User: The target is the putative protease YdeA, and the binder is a two-helix minibinder.
Target sequence: MPRIALALTEDFADWEPALLIAAARGYLGVDIVTASPDGAPVTSMGGLNVTPDMAYYELDPETIHALVIPGGLIWEKGAAPDFTDLVHRFRTQHRVVAGICAAASALAGTGVLNHVAHTGNSVDSHSKYESYQGAEHYRDQPQAVSDKGIITAPGSAPVTFAAEVLKALDLWGPEAEAEIAVFSAEHR
Starting binder sequence: SIEEEIQDKKDDIEDKLFFIEYSEKKLKDDKSLSEKERAQFKKNIAIVKKVIEKLIKEIEELEKQL

Backbone model:
Amino acid sequence: MPRIALALTEDFADWEPALLIAAARGYLGVDIVTASPDGAPVTSMGGLNVTPDMAYYELDPETIHALVIPGGLIWEKGAAPDFTDLVHRFRTQHRVVAGICAAASALAGTGVLNHVAHTGNSVDSHSKYESYQGAEHYRDQPQAVSDKGIITAPGSAPVTFAAEVLKALDLWGPEAEAEIAVFSAEHR
Amino acid sequence: SIEEEIQDKKDDIEDKLFFIEYSEKKLKDDKSLSEKERAQFKKNIAIVKKVIEKLIKEIEELEKQL
Repeated sequence: MPRIALALTEDFADWEPALLIAAARGYLGVDIVTASPDGAPVTSMGGLNVTPDMAYYELDPETIHALVIPGGLIWEKGAAPDFTDLVHRFRTQHRVVAGICAAASALAGTGVLNHVAHTGNSVDSHSKYESYQGAEHYRDQPQAVSDKGIITAPGSAPVTFAAEVLKALDLWGPEAEAEIAVFSAEHR
Repeated sequence: SIEEEIQDKKDDIEDKLFFIEYSEKKLKDDKSLSEKERAQFKKNIAIVKKVIEKLIKEIEELEKQL
């Protein structure tokens, strides 16, 4: 059974990972582990207090199949952690890595978007990172993009973000599709 | 195609070389790293170097099929 790590920060955007982790754990029986930079509790944008299971350095790509990074207000406050080591530890073992909103731009900063199709809030947000050389692979679209085990999304796309992570883990079947697809109905 | 597989592996090597360069610079320049953090970077560099060697051999094998 796949295991998903949720790499949380202070002020993480509650809605961005919520559908993914609820569907994965609640409907599909996926093990979800949570981490913060040093293992200390964090408070979400919505005011939820989370005591994580571990610190980032304790996350083990040998046993964890996907690393998921939500965005949040901490990037606007200039206090977001550097994800380069964590992301490359997972990519070295060919694990799924997913970033949404400001975290998609954080992935751009790690260099892992330079040769894969991807999206985010904007190409301009990614271009603020000097290590980003992937603009020719940026797709300006509202839905999540998945390529070679890397999933990226704008902060407004939690539904397709959840779907693409589950697809990359070979968890996308009739049950997963049914549980996720209903969340698109209000945008018709 | 075999050509696409070779290019994917070359791109993977480029990403890993970036990580090694980043990590070596961090070890040199960041005086705030703890002993545990420094050991983690050194371990990761060693692992990534071995993965690069494996990727090079895989590319050589794929090139024989062209």
The structures are computed models, and whether a change raises, lowers or preserves binding is also judged by computation, not measured. The first candidate carries F18Y + F19Y, neighbouring positions on helix 1. What happens?

Model: The modelled interface improves greatly, and this candidate becomes the best design so far. In the starting design, F18 lies against the target's T110, G111 and S131, while F19 rests on the target's H88. Y18 keeps its contact with T110 and S131 but no longer touches G111. Y19 stays on H88 and also reaches the target's D85, with a hydrogen bond as well as packing. The likely reason is that tyrosine keeps the aromatic ring of phenylalanine and adds a hydroxyl, which suits an acidic neighbour. The mutations come together, so the gain can't be assigned to either alone.

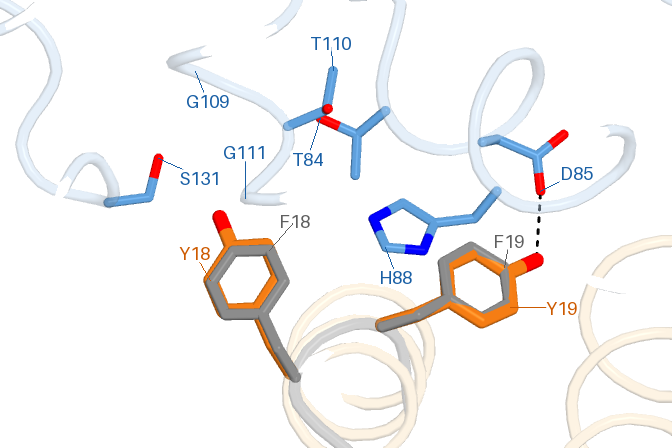
Close-up of F18Y + F19Y, with the old side chains in gray, the new ones in orange and target residues such as D85, H88, T110 and S131 in blue. Dashes in these pictures mark polar contacts in a single prediction; the discussion ignores those that don't recur across predictions.

User: Next, D11Y + E24K are added to that design, both on helix 1. Does the pair help?

Model: Yes, the pair is predicted to stabilize the complex further, by a plain margin, and it is carried forward. D11 sits against the target's H115, and Y11 stays there with a much larger, aromatic side chain. Position 24 has no steady contact with the target as either glutamate or lysine. Elsewhere, the binder's K16 now packs against the target's T92, while N44 loses its hydrogen bond to the target's D85. A broader surface against H115 is a plausible source of the gain, though E24K is not tested separately.

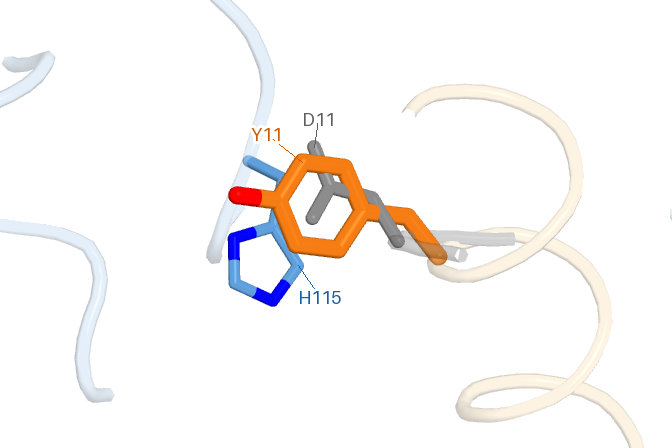
Close-up of D11Y beside the target's H115.

User: What if position 11 becomes histidine, together with a larger aromatic on helix 2: Y11H + F41W?

Model: The modelled interface deteriorates sharply, so the best design so far stays as it was. Both new side chains remain where the old ones were: H11 against the target's H115, and W41 against the target's D85. The one listed loss is elsewhere, where the binder's Y22 no longer packs on D85. That seems too little to explain so large a drop, and the contacts don't show which mutation is to blame.

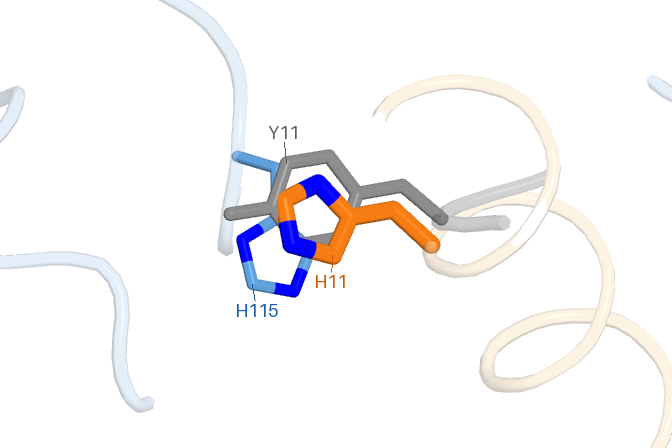
Close-up of Y11H beside the target's H115.

User: Now E14R + Y19L, both on helix 1. One reverses a charge and the other removes an aromatic ring.

Model: This candidate is predicted to destabilize the complex strongly, and it is set aside. In the best design so far, E14 hydrogen-bonds to the target's H115, and Y19 both hydrogen-bonds to D85 and packs on D85 and H88. With the mutations, the model no longer places the binder reliably, so there are no new contacts to interpret. Leucine can't replace tyrosine's hydrogen bond, which may contribute, but the charge reversal at position 14 could matter just as much.

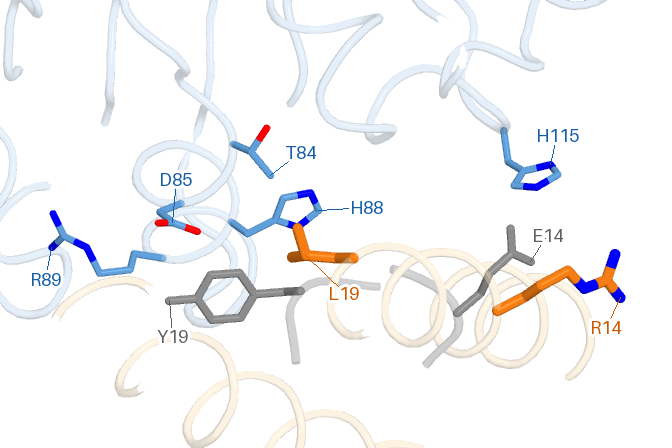
Close-up of E14R + Y19L, with the target's D85, H88 and H115 among the residues drawn.

User: How about D8V near the start of helix 1, with E37H on helix 2?

Model: The modelled interface gets worse, and the mutations are not kept. D8 forms a salt bridge with the target's K148; V8 makes only slight contact with that lysine. At position 37, glutamate and histidine both pack on the target's Y57. The clearest loss is therefore the salt bridge, as an uncharged valine can't pair with a lysine. Even so, E37H may carry part of the cost.

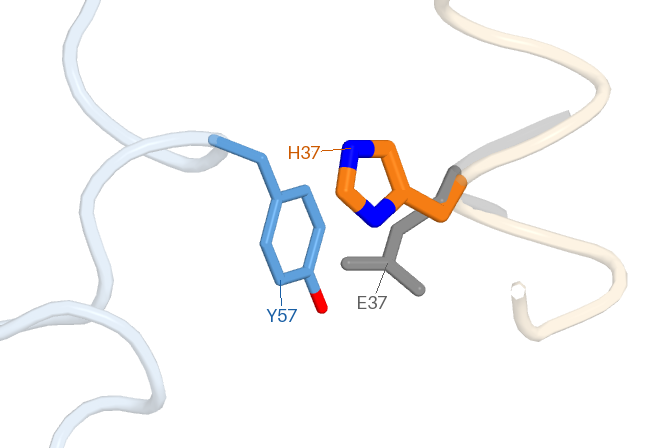
Close-up of E37H beside the target's Y57.

User: E14D + I47H keeps the charge at position 14 but shortens the side chain, and puts a histidine on helix 2. Is that tolerated?

Model: Not according to the predictions: the complex is expected to be less stable, and the best design so far is unchanged. E14 has a hydrogen bond to the target's H115, but D14 has no lasting contact with the target. Position 47 sits at the margin, grazing the target's T92 before and after. The shorter reach of aspartate probably explains the lost hydrogen bond, although I47H can't be ruled out as a contributor to the outcome.

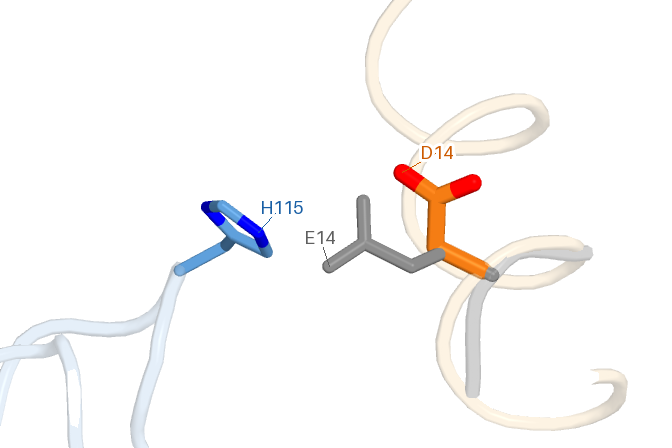
Close-up of E14D beside the target's H115.

User: Y22 is on helix 1, and E37 on helix 2. What does Y22K + E37Q do?

Model: It is predicted to destabilize the complex severely, so neither mutation is carried forward. Y22 hydrogen-bonds to the target's D82 and packs on D82, T84 and D85, while E37 packs on Y57. In the mutated candidate, neither new side chain has a trustworthy position. A lysine might look attractive beside two aspartates, yet the prediction gives no sign that its charge makes up for the lost aromatic ring. E37Q changes at the same time, so the blame stays shared.

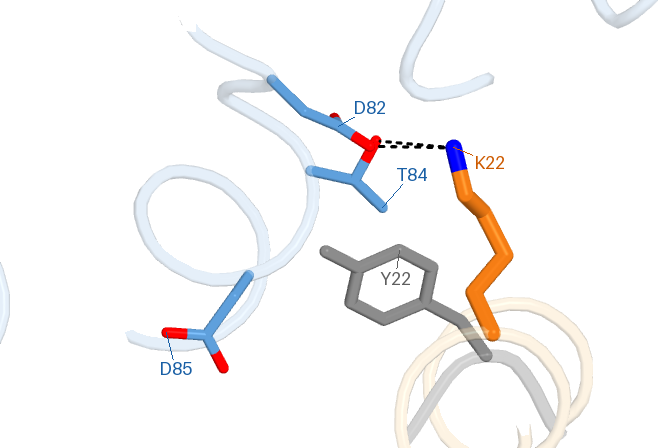
Close-up of Y22K, with the target's D82, T84 and D85.

User: Here is Y19L again, now with Q40H on helix 2. Does a different partner change the picture?

Model: No, the modelled interface again deteriorates sharply, and the best design so far stands. L19 still packs on the target's H88 but loses both the hydrogen bond and the packing to D85. Meanwhile, Q40, which makes only light contact with the target's Y57 and R89, becomes a histidine that packs on Y57, D85 and R89 and hydrogen-bonds to the last two. The binder's D15 also gains packing and a backbone hydrogen bond to H88, and Y18 gains packing on T84. These extra contacts don't rescue the candidate. Leucine has now failed at position 19 with two different partners, which strengthens the case for tyrosine without isolating it.

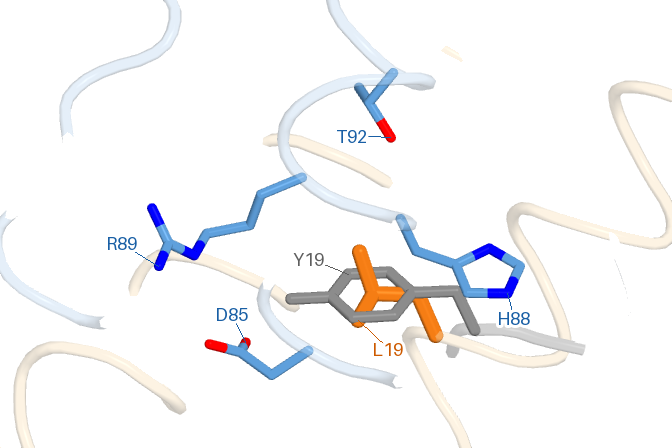
Close-up of Y19L, with the target's D85, H88, R89 and T92.

User: And Y22H + Q40T, which leaves a smaller aromatic ring on helix 1 and a shorter polar side chain on helix 2?

Model: The complex is predicted to be far less stable, and the candidate is dropped. H22 keeps the hydrogen bond to the target's D82, adds one to D85 and still packs on T84, but it loses the packing on D82 and D85. T40 keeps a faint contact with Y57 and loses the one with R89, while Y18 gains packing on T84. Hydrogen bonds alone evidently don't secure a good prediction here; the smaller ring may simply cover too little of the target.

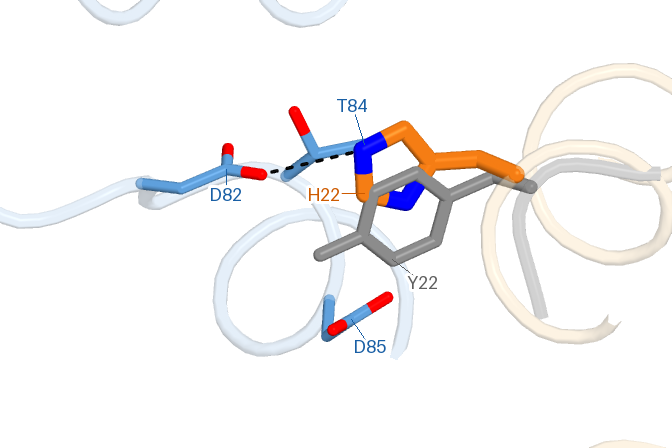
Close-up of Y22H, with the target's D82, T84 and D85.

User: On helix 2, Q40N + V48T makes two modest changes. What do they do together?

Model: The modelled interface improves plainly, and this candidate becomes the best design so far. T48 packs on the target's T92 just as V48 does, and N40 keeps a light touch on Y57 while losing the one on R89. The gains are elsewhere: the binder's D8 packs on K148, D12 hydrogen-bonds to H94, and K36 packs on Y57. Threonine is close to valine in size but more polar, which may suit T92. Still, the benefit belongs to the pair, and the contacts don't show how it reaches those distant positions.

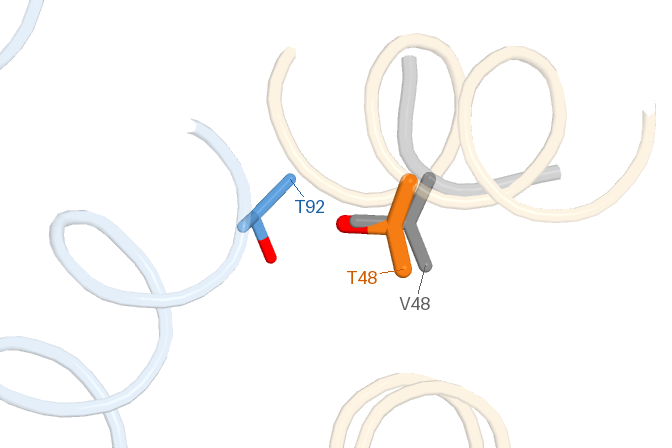
Close-up of V48T beside the target's T92.

User: With those two in place, what about Y22W + F41M, one on each helix?

Model: The predicted stability is essentially unchanged, so the best design so far is retained. W22 keeps the packing on the target's T84 and D85 but gives up the hydrogen bond to D82. M41 makes only faint contact with D85, where F41 packs properly. One reading is that tryptophan's large aromatic surface offsets the lost hydrogen bond, but opposing effects from the two mutations could also cancel out.

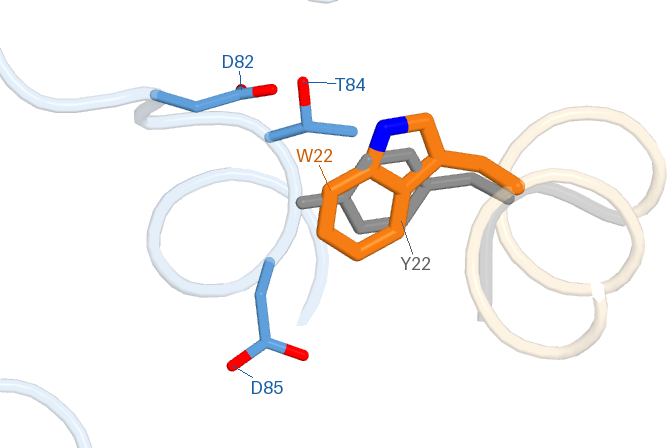
Close-up of Y22W, with the target's D82, T84 and D85.

User: Y11D + K16L returns position 11 to its starting residue and makes position 16 greasy. Both are on helix 1. How does that fare?

Model: It is predicted to weaken the complex, and it is not adopted. D11 still touches the target's H115, and L16 stays on T92 as K16 does. The binder's E14 gains packing on H115, but D12 loses its hydrogen bond to H94. Aspartate offers H115 less surface than tyrosine, which fits the earlier gain from D11Y, though the loss of lysine at position 16 may also count.

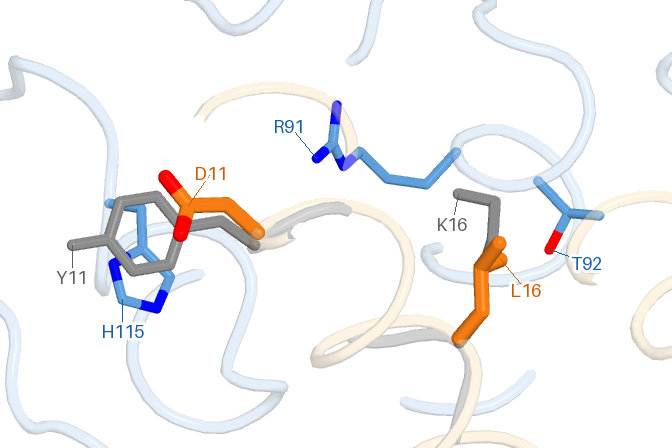
Close-up of Y11D + K16L, with the target's R91, T92 and H115.

User: Could a long, charged side chain work at position 11? The candidate is Y11R + E37L.

Model: The modelled interface deteriorates, so Y11 and E37 both stay. R11 keeps contact with the target's H115 but brings its positive charge close to the target's K148. The binder's D8 no longer packs on K148, and E14 loses its hydrogen bond to H115. L37 still packs on Y57. Repulsion between like charges is a reasonable explanation, with the caution that E37L is present too.

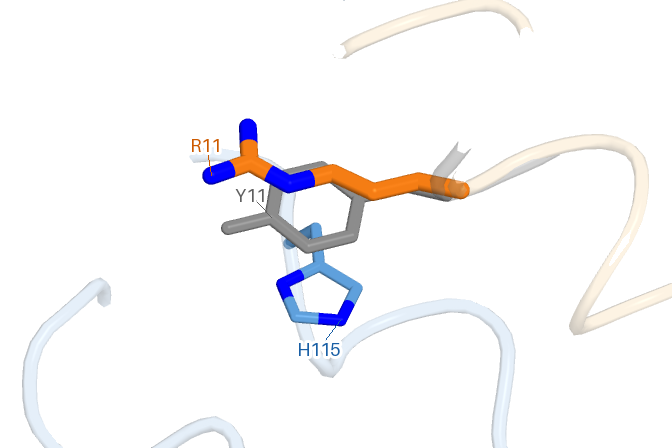
Close-up of Y11R beside the target's H115.

User: Then Y19S + T48Y, which trades a large side chain for a small one on helix 1 and does the opposite on helix 2?

Model: This is predicted to destabilize the complex strongly, and the best design so far remains in place. Y19 has its hydrogen bond to the target's D85 and its packing on D85 and H88, while T48 packs on T92. The model finds no dependable placement for S19 or Y48. Serine is polar but too small to replace tyrosine's surface, and a bulky tyrosine may not fit where threonine does. The prediction can't separate these two possibilities.

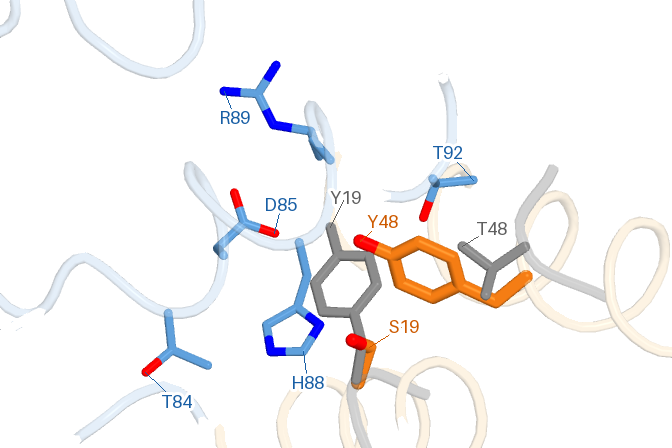
Close-up of Y19S + T48Y, with the target's D85, H88, R89 and T92 among the residues drawn.

User: What about a greasy, non-aromatic residue at position 11, in Y11I + E37D?

Model: The modelled interface becomes much worse, and neither mutation is taken up. I11 still packs on the target's H115, but D37 loses the steady contact that E37 has with Y57. The binder's K36 gains a hydrogen bond to Y57, while D8 loses its packing on K148 and E14 its hydrogen bond to H115. Isoleucine lacks tyrosine's aromatic ring and hydroxyl, and aspartate is shorter than glutamate, so either mutation could contribute.

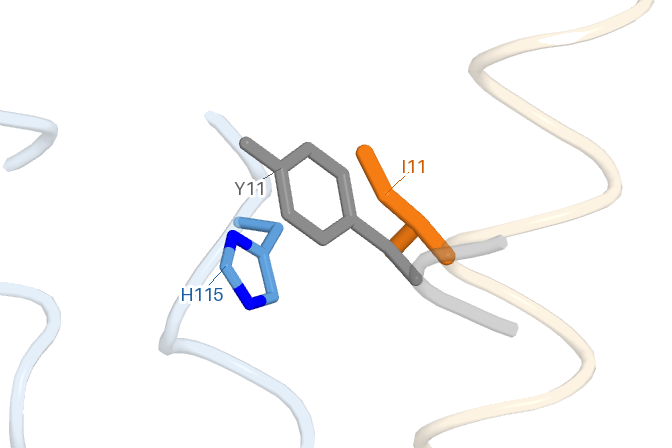
Close-up of Y11I beside the target's H115.

User: Which design ends up best, and what does this target want from a binder?

Model: The best is the candidate that gained Q40N + V48T, on top of F18Y + F19Y and D11Y + E24K. Its interface is modelled with confidence, and it is predicted to be far better than the starting design.
Final binder sequence: SIEEEIQDKKYDIEDKLYYIEYSKKKLKDDKSLSEKERANFKKNIAITKKVIEKLIKEIEELEKQL

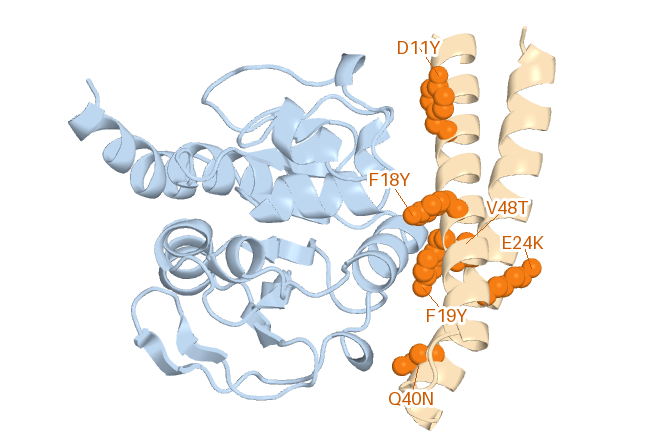
The whole final complex, with the target in pale blue, the binder in pale orange and the side chains that differ from the start as orange spheres.

The predictions favor a helix 1 that carries most of the interface. Position 19 wants tyrosine, which combines an aromatic surface for the target's H88 with a hydrogen bond to D85; every candidate with leucine or serine there does much worse. Position 22 wants a large aromatic: tyrosine serves well and tryptophan appears tolerated, while candidates with lysine or histidine fall far behind. Position 11 also favors tyrosine against H115, since aspartate, arginine, histidine and isoleucine all appear in weaker candidates.

Around these, acidic side chains suit the target's basic and histidine residues: D8 near K148, D12 near H94, and E14, whose length seems to matter, near H115. On helix 2, E37 is best left facing Y57, as no candidate that replaces it improves, and threonine at position 48 suits T92 in the best design.

What to avoid is losing the aromatics at 19 and 22, placing positive charge at 11 near K148, or counting on extra hydrogen bonds to make up for lost surface. Because the mutations were tried in pairs, each of these lessons is a well-supported lean, not an isolated effect.